# Designing a nanobody against a winged helix-turn-helix protein

The target is a winged helix-turn-helix domain-containing protein from Parvibaculum sp., possibly just one domain of it.

Target sequence: MRQEERYWDHILAVLIVRGGTAPAGDVIAAVARRAGLTAADMRPTNADGRPKYKCHIEAAKQYLRHSGLVVSSGRGTWSITSKGKSSYPLSGKRHIAIKRSGNAHWY

Starting nanobody, numbered sequentially like the target: EVQLVESGGGLVQPGGSLRLSCVGSGRSLSDYTPGWYRQAPGQEPEFLARILGGDVTIYADSVKGRFTISRDLAKSTVYLQMDYLKPEDTAVYYCNAIPLDGFRDAWGQGTQVTVSS

Structure prediction before any mutation:
């Protein structure tokens, strides 16, 4: 799984549970918590001093925006689209396949 | 984590109605955003409905106007009322809950719905 891919479903889930729209900073903080990032994970910075983990989450959001799943709905806010809501979870096949492999009820 | 158990599936004739139930245990469903999915044999899972924050509901176009999602927080239960059922609605129906805070969605085991003459 690519680094940015780990954040796709977390971004969508956070926007869903927050009613469809939230400030970008709040989304990034919640995604970091959902992904289980520790203080050590959040400490590294790029040469310009910006935290790498935030840049990775922003890159993941740009992928979702390019795919039509998320938009910027004003200064500093991210919104999930109708396509995003119905596409969540993007890794749903993988999760359902894992459950089907471990539990016959889901075959 | 919450454990989800679906019930209410069965065999129904076209044009009939069913109400599915999803009971959550272990944790309160008020800490989750509940939804419904279905999967027919050989097909990809399909989103149906979800309750968002603020009790806003959303529906897939394929079921809008026929299906209604609701919940009873006191009973820790989420419902899917299905009206005007068609053979194309035949599938295993799954309850899902996205935690407001936390890592993993909860999924039920599924309940079979069969719409046939």
């Amino acid at each position: 799984m690519r680094q940015e891919e780990r954040y796709w479903d977390h971004i969508l889930a956070v926007l869903i549970v927050r009613g469809g729209t939230a400030p970008a900073g709040d989304v990034i903080a919640a995604v970091a918590r959902r992904a289980g990032l520790t203080a050590a994970d959040m400490r590294p910075t790029n040469a310009d001093g910006r935290p790498k983990y935030k840049c990775h989450i922003e890159a993941a959001k740009q992928y979702l925006r390019h795919s039509g799943l998320v938009v910027s709905s004003g200064r500093g806010t991210w919104s999930i689209t109708s396509k995003g809501k119905s596409s969540y979870p993007l890794s749903g096949k993988r999760h359902i396949a894992i459950k089907r492999s471990g539990n016959a009820h889901w075959y | 984590e919450v454990q989800l158990v679906e019930s209410g599936g069965g065999l129904v004739q076209p044009g009939g109605s069913l109400r599915l139930s999803c009971v959550g245990s272990g944790r309160s469903l008020s800490d989750y955003t509940p939804g419904w999915y279905r999967q027919a044999p050989g097909q990809e899972p399909e989103f149906l409905a979800r309750i968002l924050g603020g009790d806003v509901t959303i529906y897939a176009d394929s079921v809008k106007g026929r299906f209604t999602i609701s919940r009873d927080l006191a009973k820790s239960t989420v419902y899917l009322q299905m009206d005007y059922l068609k053979p194309e609605d035949t599938a295993v129906y799954y309850c899902n809950a996205i935690p407001l805070d936390g890592f993993r969605d909860a999924w039920g085991q599924g309940t079979q719905v069969t719409v046939s003459s």

All structures and binding effects described here are predicted by computation, not measured in a laboratory.

1. Problem: If we make T33S in the binder's CDR1, do we lose affinity? Solution: No, we are predicted to gain it. Serine lacks threonine's methyl group, but both only graze target I16 and V17. Binder W107 also loses its packing against target W106, so the contacts do not explain the gain. This mutant becomes the template, the design on which further substitutions are made.

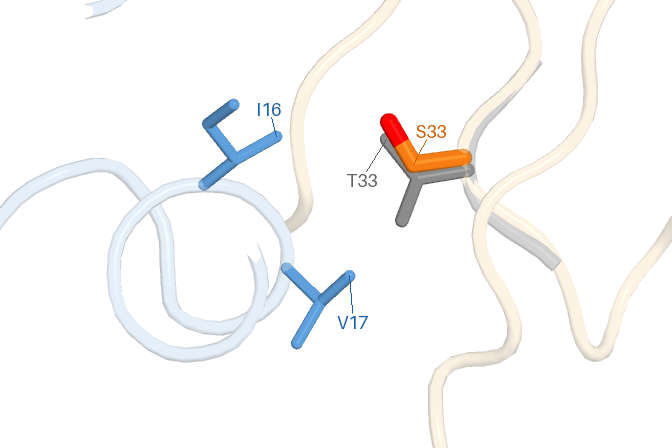
T33S beside target I16 and V17, with the old side chain gray, the new one orange and target residues blue. The close-ups each come from a single predicted structure, whose polar contacts are dashed; some don't hold up in repeat predictions, and the text doesn't count them.

2. Problem: Would you expect G53T/P99A, in CDR2 and CDR3, to destabilise the complex? Solution: Yes, it is predicted to be greatly destabilised. Binder G53 forms a backbone-to-backbone hydrogen bond with target I16, whereas threonine merely brushes V17. Alanine at 99 keeps only one of proline's faint contacts. Binder D105 gains a salt bridge to target R34, but G102 and F103 lose contacts with that arginine. Either substitution could be responsible, and neither is kept.

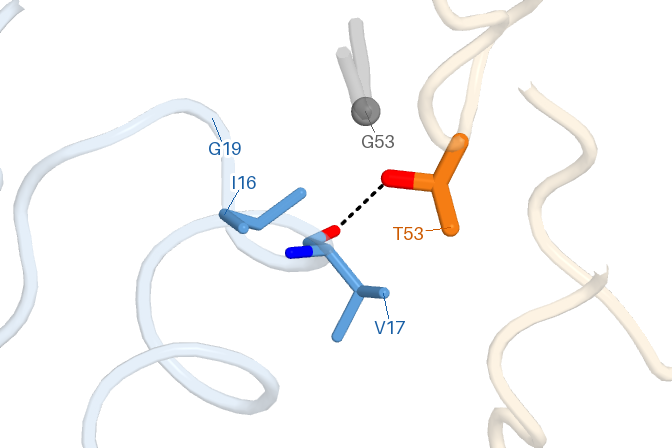
G53T with target I16, V17 and G19.

3. Problem: True or false: relative to the template, L100V in CDR3 would favor binding. Solution: False; predicted binding is about the same. Leucine packs against target V17, and the shorter valine hardly reaches it, which suggests that this hydrophobic contact contributes little. The template keeps L100.

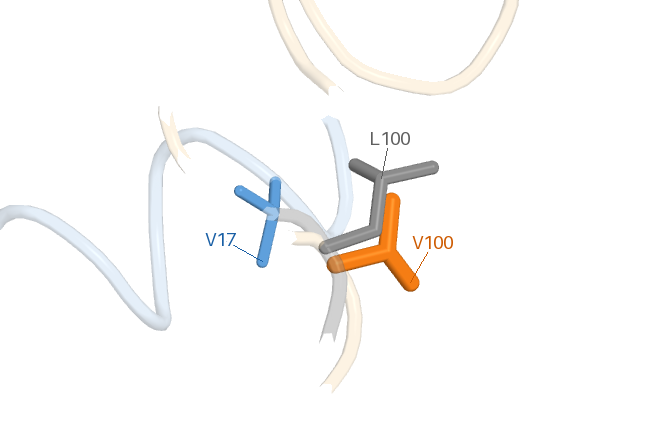
L100V next to target V17.

4. Problem: If we make S33R/R104I/D105L, in CDR1 and CDR3, does affinity suffer? Solution: Yes, predicted affinity falls sharply, and the mutant has no reliable docked position. In the template, binder D105 packs and hydrogen-bonds with target Y88, and a leucine side chain cannot form that bond. Arginine at 33 also brings bulk and charge near the target's hydrophobic I16 and V17, while binder R104 has no lasting contact to lose. The effects cannot be separated, and the template stands.

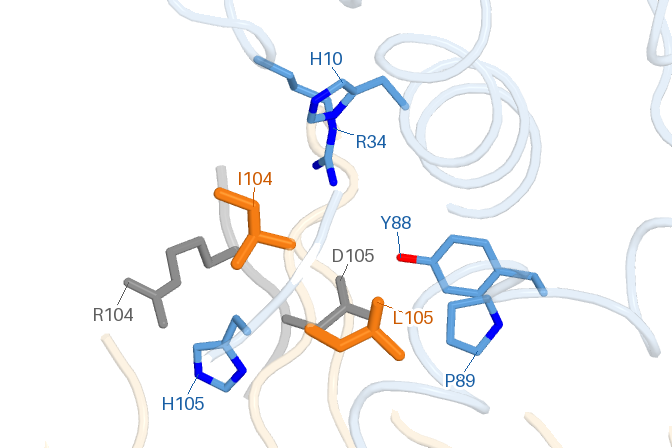
D105L and R104I laid onto the template's pose, near target H10, R34, Y88 and P89.

5. Problem: Would you expect D105T alone to destabilise the complex? Solution: Yes, the predicted destabilisation is large. Threonine still hydrogen-bonds to target Y88 but no longer packs against it. The binder shifts, losing the bonds from its G53 to target I16 and from its G102 to target R34. Aspartate's shape or charge therefore seems to help position the whole binder, and D105 stays.

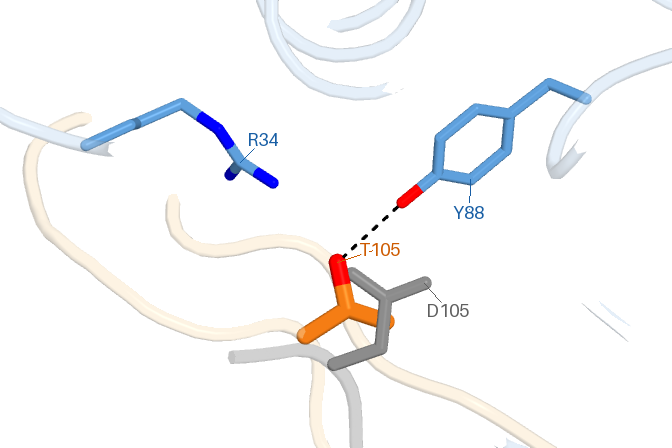
D105T with target R34 and Y88.

6. Problem: True or false: G53Y/I58E/L100W, in CDR2 and CDR3, would favor binding. Solution: False; it is predicted to disfavor binding strongly. Glutamate at 58 keeps isoleucine's packing against target K85 and adds a salt bridge, and tryptophan at 100 still rests on target V17. However, tyrosine at 53 loses the backbone bond to target I16, and binder G102 loses its bond to R34. Replacing G53 is a plausible cause, as in mutant 2, though it is not isolated here. The template is unchanged.

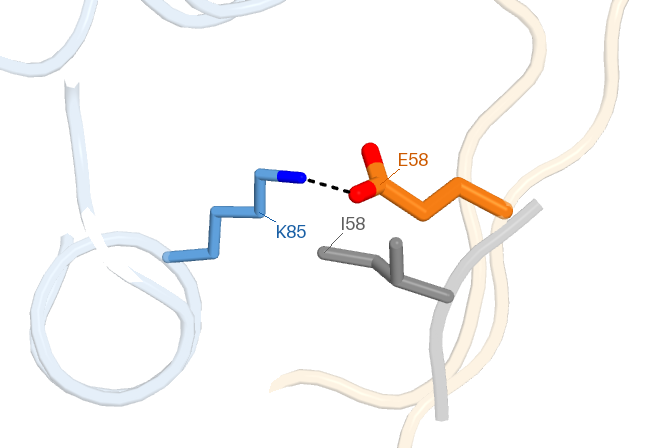
I58E beside target K85.

7. Problem: If we make S28T/L52Q, in CDR1 and CDR2, do we lose affinity? Solution: No, predicted affinity rises. Binder position 28 has no steady contact either way. At 52, leucine packs against target I16. Glutamine keeps that contact, adds packing against G19, and hydrogen-bonds to K85 and the G19 backbone. Its amide appears to suit this polar edge of a hydrophobic patch, although the two substitutions are not tested separately. Both enter the template.

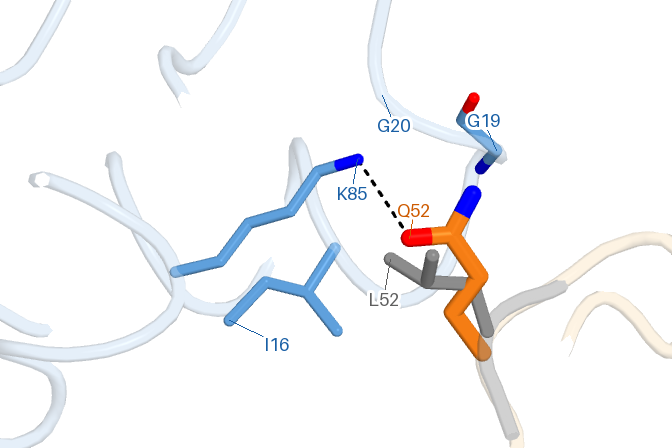
L52Q among target I16, G19, G20 and K85.

8. Problem: Would you expect I98K/L100Y/D105N, all in CDR3, to destabilise the complex? Solution: Yes, the predicted loss of stability is severe, and no dependable binding arrangement emerges. Binder I98 packs against target A13, I16, V17 and Y88, a largely nonpolar setting that should suit a charged lysine poorly. Asparagine at 105 lacks the charge for the salt bridge that D105 makes with target R34 in this template, and tyrosine at 100 adds bulk beside V17. Any of these could contribute, and none is kept.

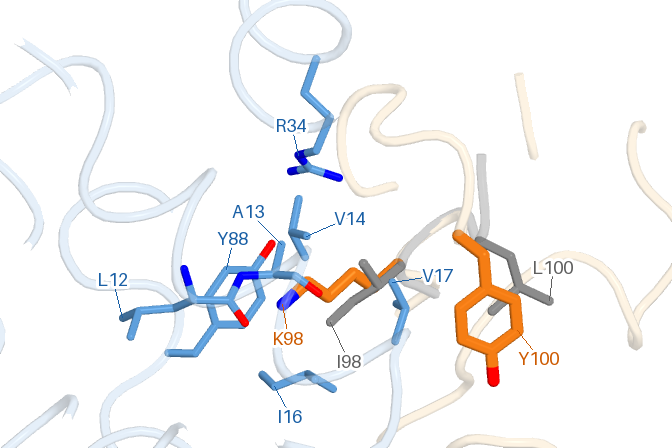
I98K and L100Y laid onto the template's pose, near target A13, I16, V17, R34 and Y88.

9. Problem: True or false: Q52L/D101G, in CDR2 and CDR3, would favor binding. Solution: False; predicted binding is weaker. Leucine at 52 still packs against target I16 and G19 but loses both of glutamine's hydrogen bonds. Glycine at 101 gives up aspartate's salt bridge to target R33. The result fits a useful role for Q52, but the two losses cannot be told apart here. The template stands.

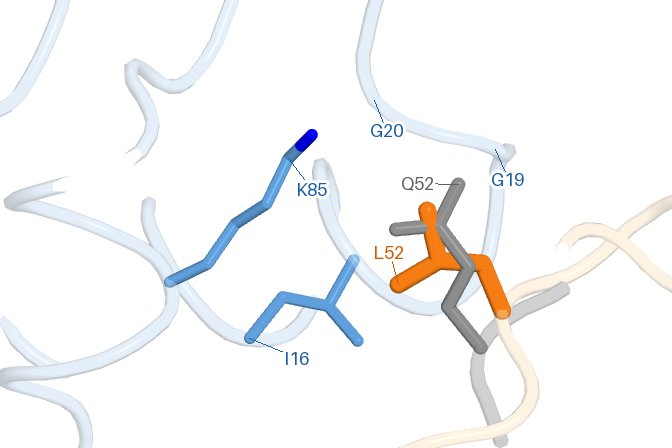
Q52L with target I16, G19, G20 and K85.

10. Problem: If we make L100V/D101F/F103S in CDR3, does affinity drop? Solution: No, it is predicted to increase. Valine at 100 only brushes target V17, and phenylalanine at 101 loses the salt bridge to R33 without finding another steady contact. At 103, phenylalanine packs against target R33 and R34, whereas serine packs against R34 and makes a backbone hydrogen bond to it. Since L100V alone changes little in mutant 3, the gain may come from 101, 103 or the combination. The R33 salt bridge appears dispensable, which points toward Q52L as the trouble in mutant 9. All three substitutions join the template.

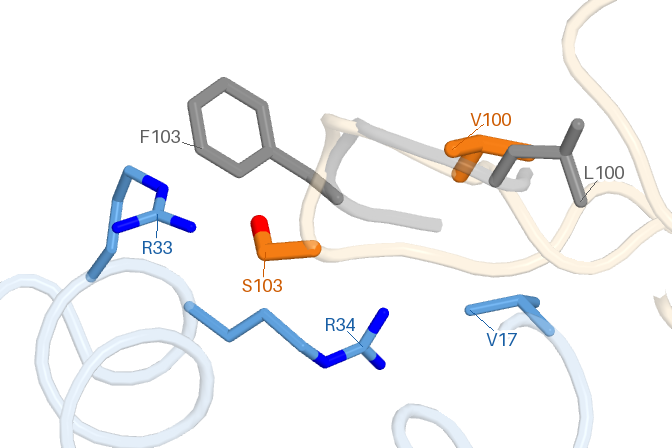
F103S and L100V with target V17, R33 and R34.

11. Problem: Would you expect I98T in CDR3 to destabilise the complex? Solution: Yes, it is predicted to do so drastically, leaving the binder's placement uncertain. Threonine is branched like isoleucine, but smaller and polar. It probably cannot fill the hydrophobic space among target A13, I16, V17 and Y88. This single substitution marks I98 as a likely anchor, and isoleucine stays.

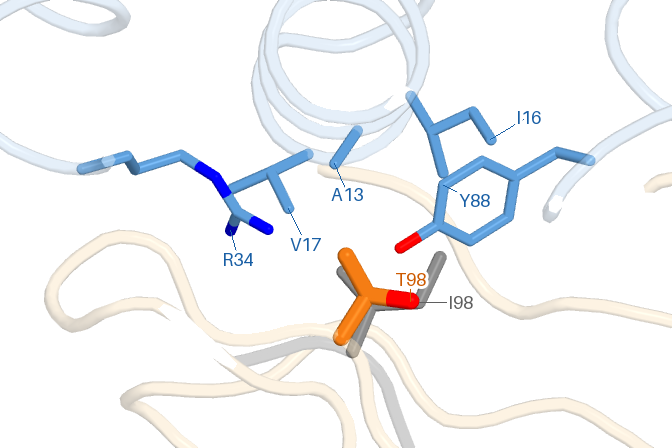
I98T with target A13, I16, V17, R34 and Y88.

12. Problem: True or false: R50L in CDR2 would favor binding. Solution: False; it is predicted to disfavor binding greatly. Arginine makes only light contact with target I16 and Y88, while leucine packs against I16. Yet the binder shifts, and its S103 loses the backbone bond to target R34. R50 may support the binding geometry in ways its direct contacts do not reveal, and it is retained.

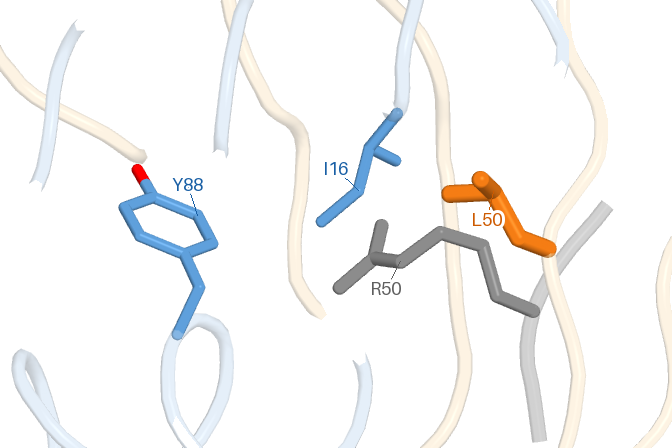
R50L near target I16 and Y88.

13. Problem: If we make Q52T/S103Y/D105I, in CDR2 and CDR3, do we lose affinity? Solution: Yes, predicted affinity falls steeply, with no trustworthy model of the complex. Threonine at 52 is probably too short for glutamine's bonds to target G19 and K85. Tyrosine at 103 puts a large ring beside target R34, and the isoleucine side chain at 105 cannot hydrogen-bond to Y88. Mutant 5 makes the loss of D105 a suspect, without clearing the others. The template is unchanged.

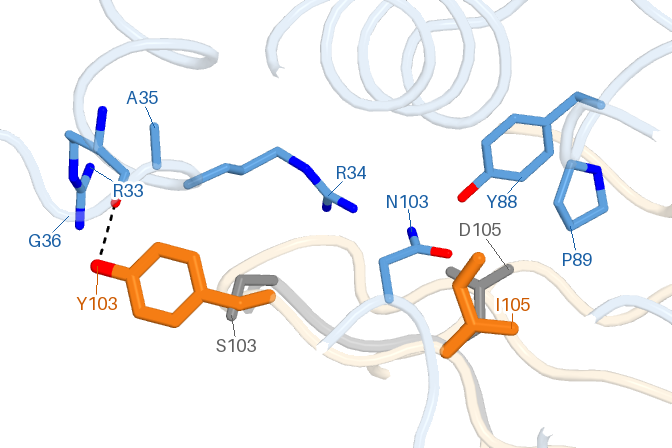
S103Y and D105I near target R33, R34, Y88 and P89.

14. Problem: Would you expect G53L in CDR2 to destabilise the complex? Solution: Yes, the predicted penalty is large. Leucine packs against target V17 and R18 but loses glycine's backbone bond to I16. Binder Q52 bonds to the I16 backbone instead, giving up its packing there and its contacts with G19. Threonine, tyrosine and leucine at 53 all lose the same bond, suggesting that a side chain prevents the two backbones from pairing. G53 stays.

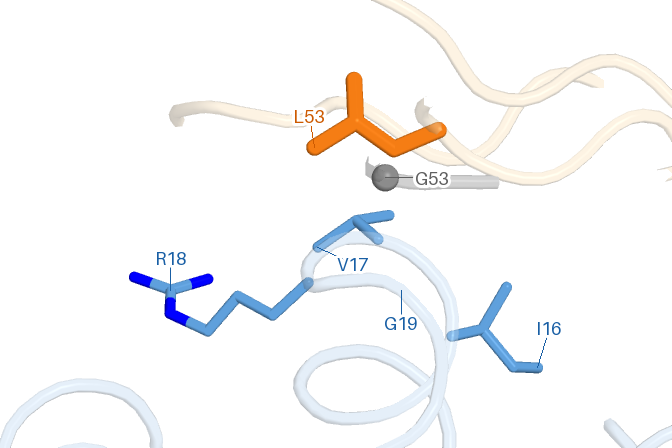
G53L with target I16, V17, R18 and G19.

15. Problem: True or false: Q52Y/P99Y, in CDR2 and CDR3, would favor binding. Solution: False; predicted binding is far weaker, and the mutant finds no convincing position on the target. Tyrosine at 52 may be too bulky for glutamine's place among target I16, G19 and K85. Binder P99 only grazes target V17 and R34, but its rigid ring may shape CDR3. Neither substitution is isolated, and neither is kept.

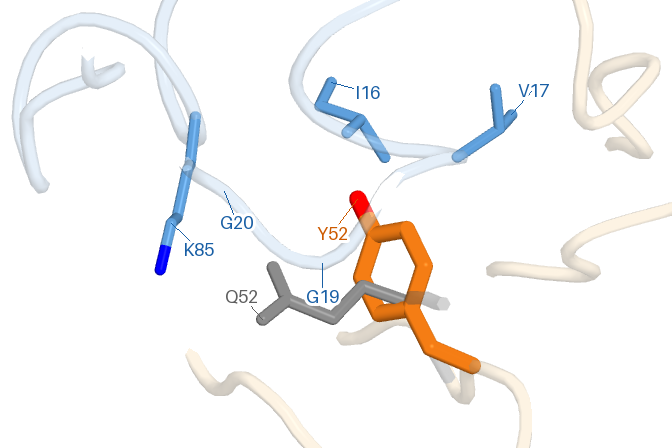
Q52Y laid onto the template's pose, with target I16, V17, G19, G20 and K85.

16. Problem: If we make G102E in CDR3, do we lose affinity? Solution: Yes, predicted affinity falls. Glutamate keeps glycine's backbone hydrogen bond to target R34 and adds no salt bridge. The contacts do not explain the loss, though the loop may need glycine's freedom to bend. G102 stays.

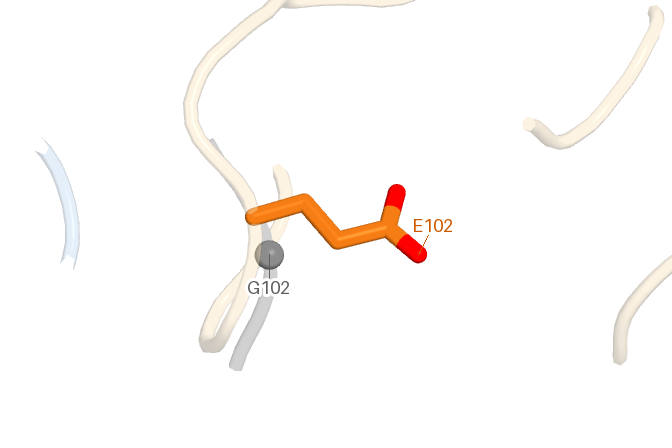
G102E, with no target residue close enough to be drawn.

The best design is mutant 10, which carries S28T/T33S/L52Q/L100V/D101F/F103S. It is predicted to bind far better than the starting nanobody, and its interface is modelled with confidence.

Final sequence: EVQLVESGGGLVQPGGSLRLSCVGSGRTLSDYSPGWYRQAPGQEPEFLARIQGGDVTIYADSVKGRFTISRDLAKSTVYLQMDYLKPEDTAVYYCNAIPVFGSRDAWGQGTQVTVSS

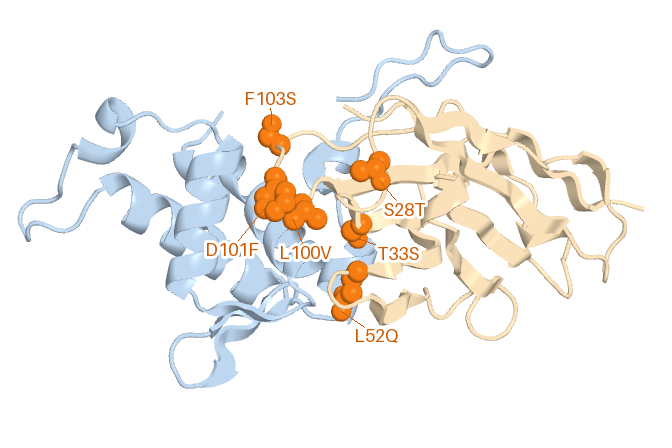
The final complex, with the target pale blue, the binder pale orange and side chains that differ from the start as orange spheres.

Against this target, the predictions favor a hydrophobic isoleucine at binder position 98, set among target A13, I16, V17 and Y88, and an aspartate at 105 against Y88. They favor glycine at 53 for backbone pairing with target I16, and glutamine at 52 for hydrogen bonds to G19 and K85. Target R34 is met by backbone bonds from binder G102 and S103. Binder Y37, F47, I58 and W107 complete the interface, packing against target K85, S86, Y88, P89 and W106, although of these binder positions only 58 is varied.

The predictions argue against a polar or charged residue at binder position 98, a side chain at 53, glutamate at 102, and replacing D105 or R50. Extra packing or a new salt bridge is a poor trade when it comes with the loss of the backbone hydrogen bonds to target I16 or R34.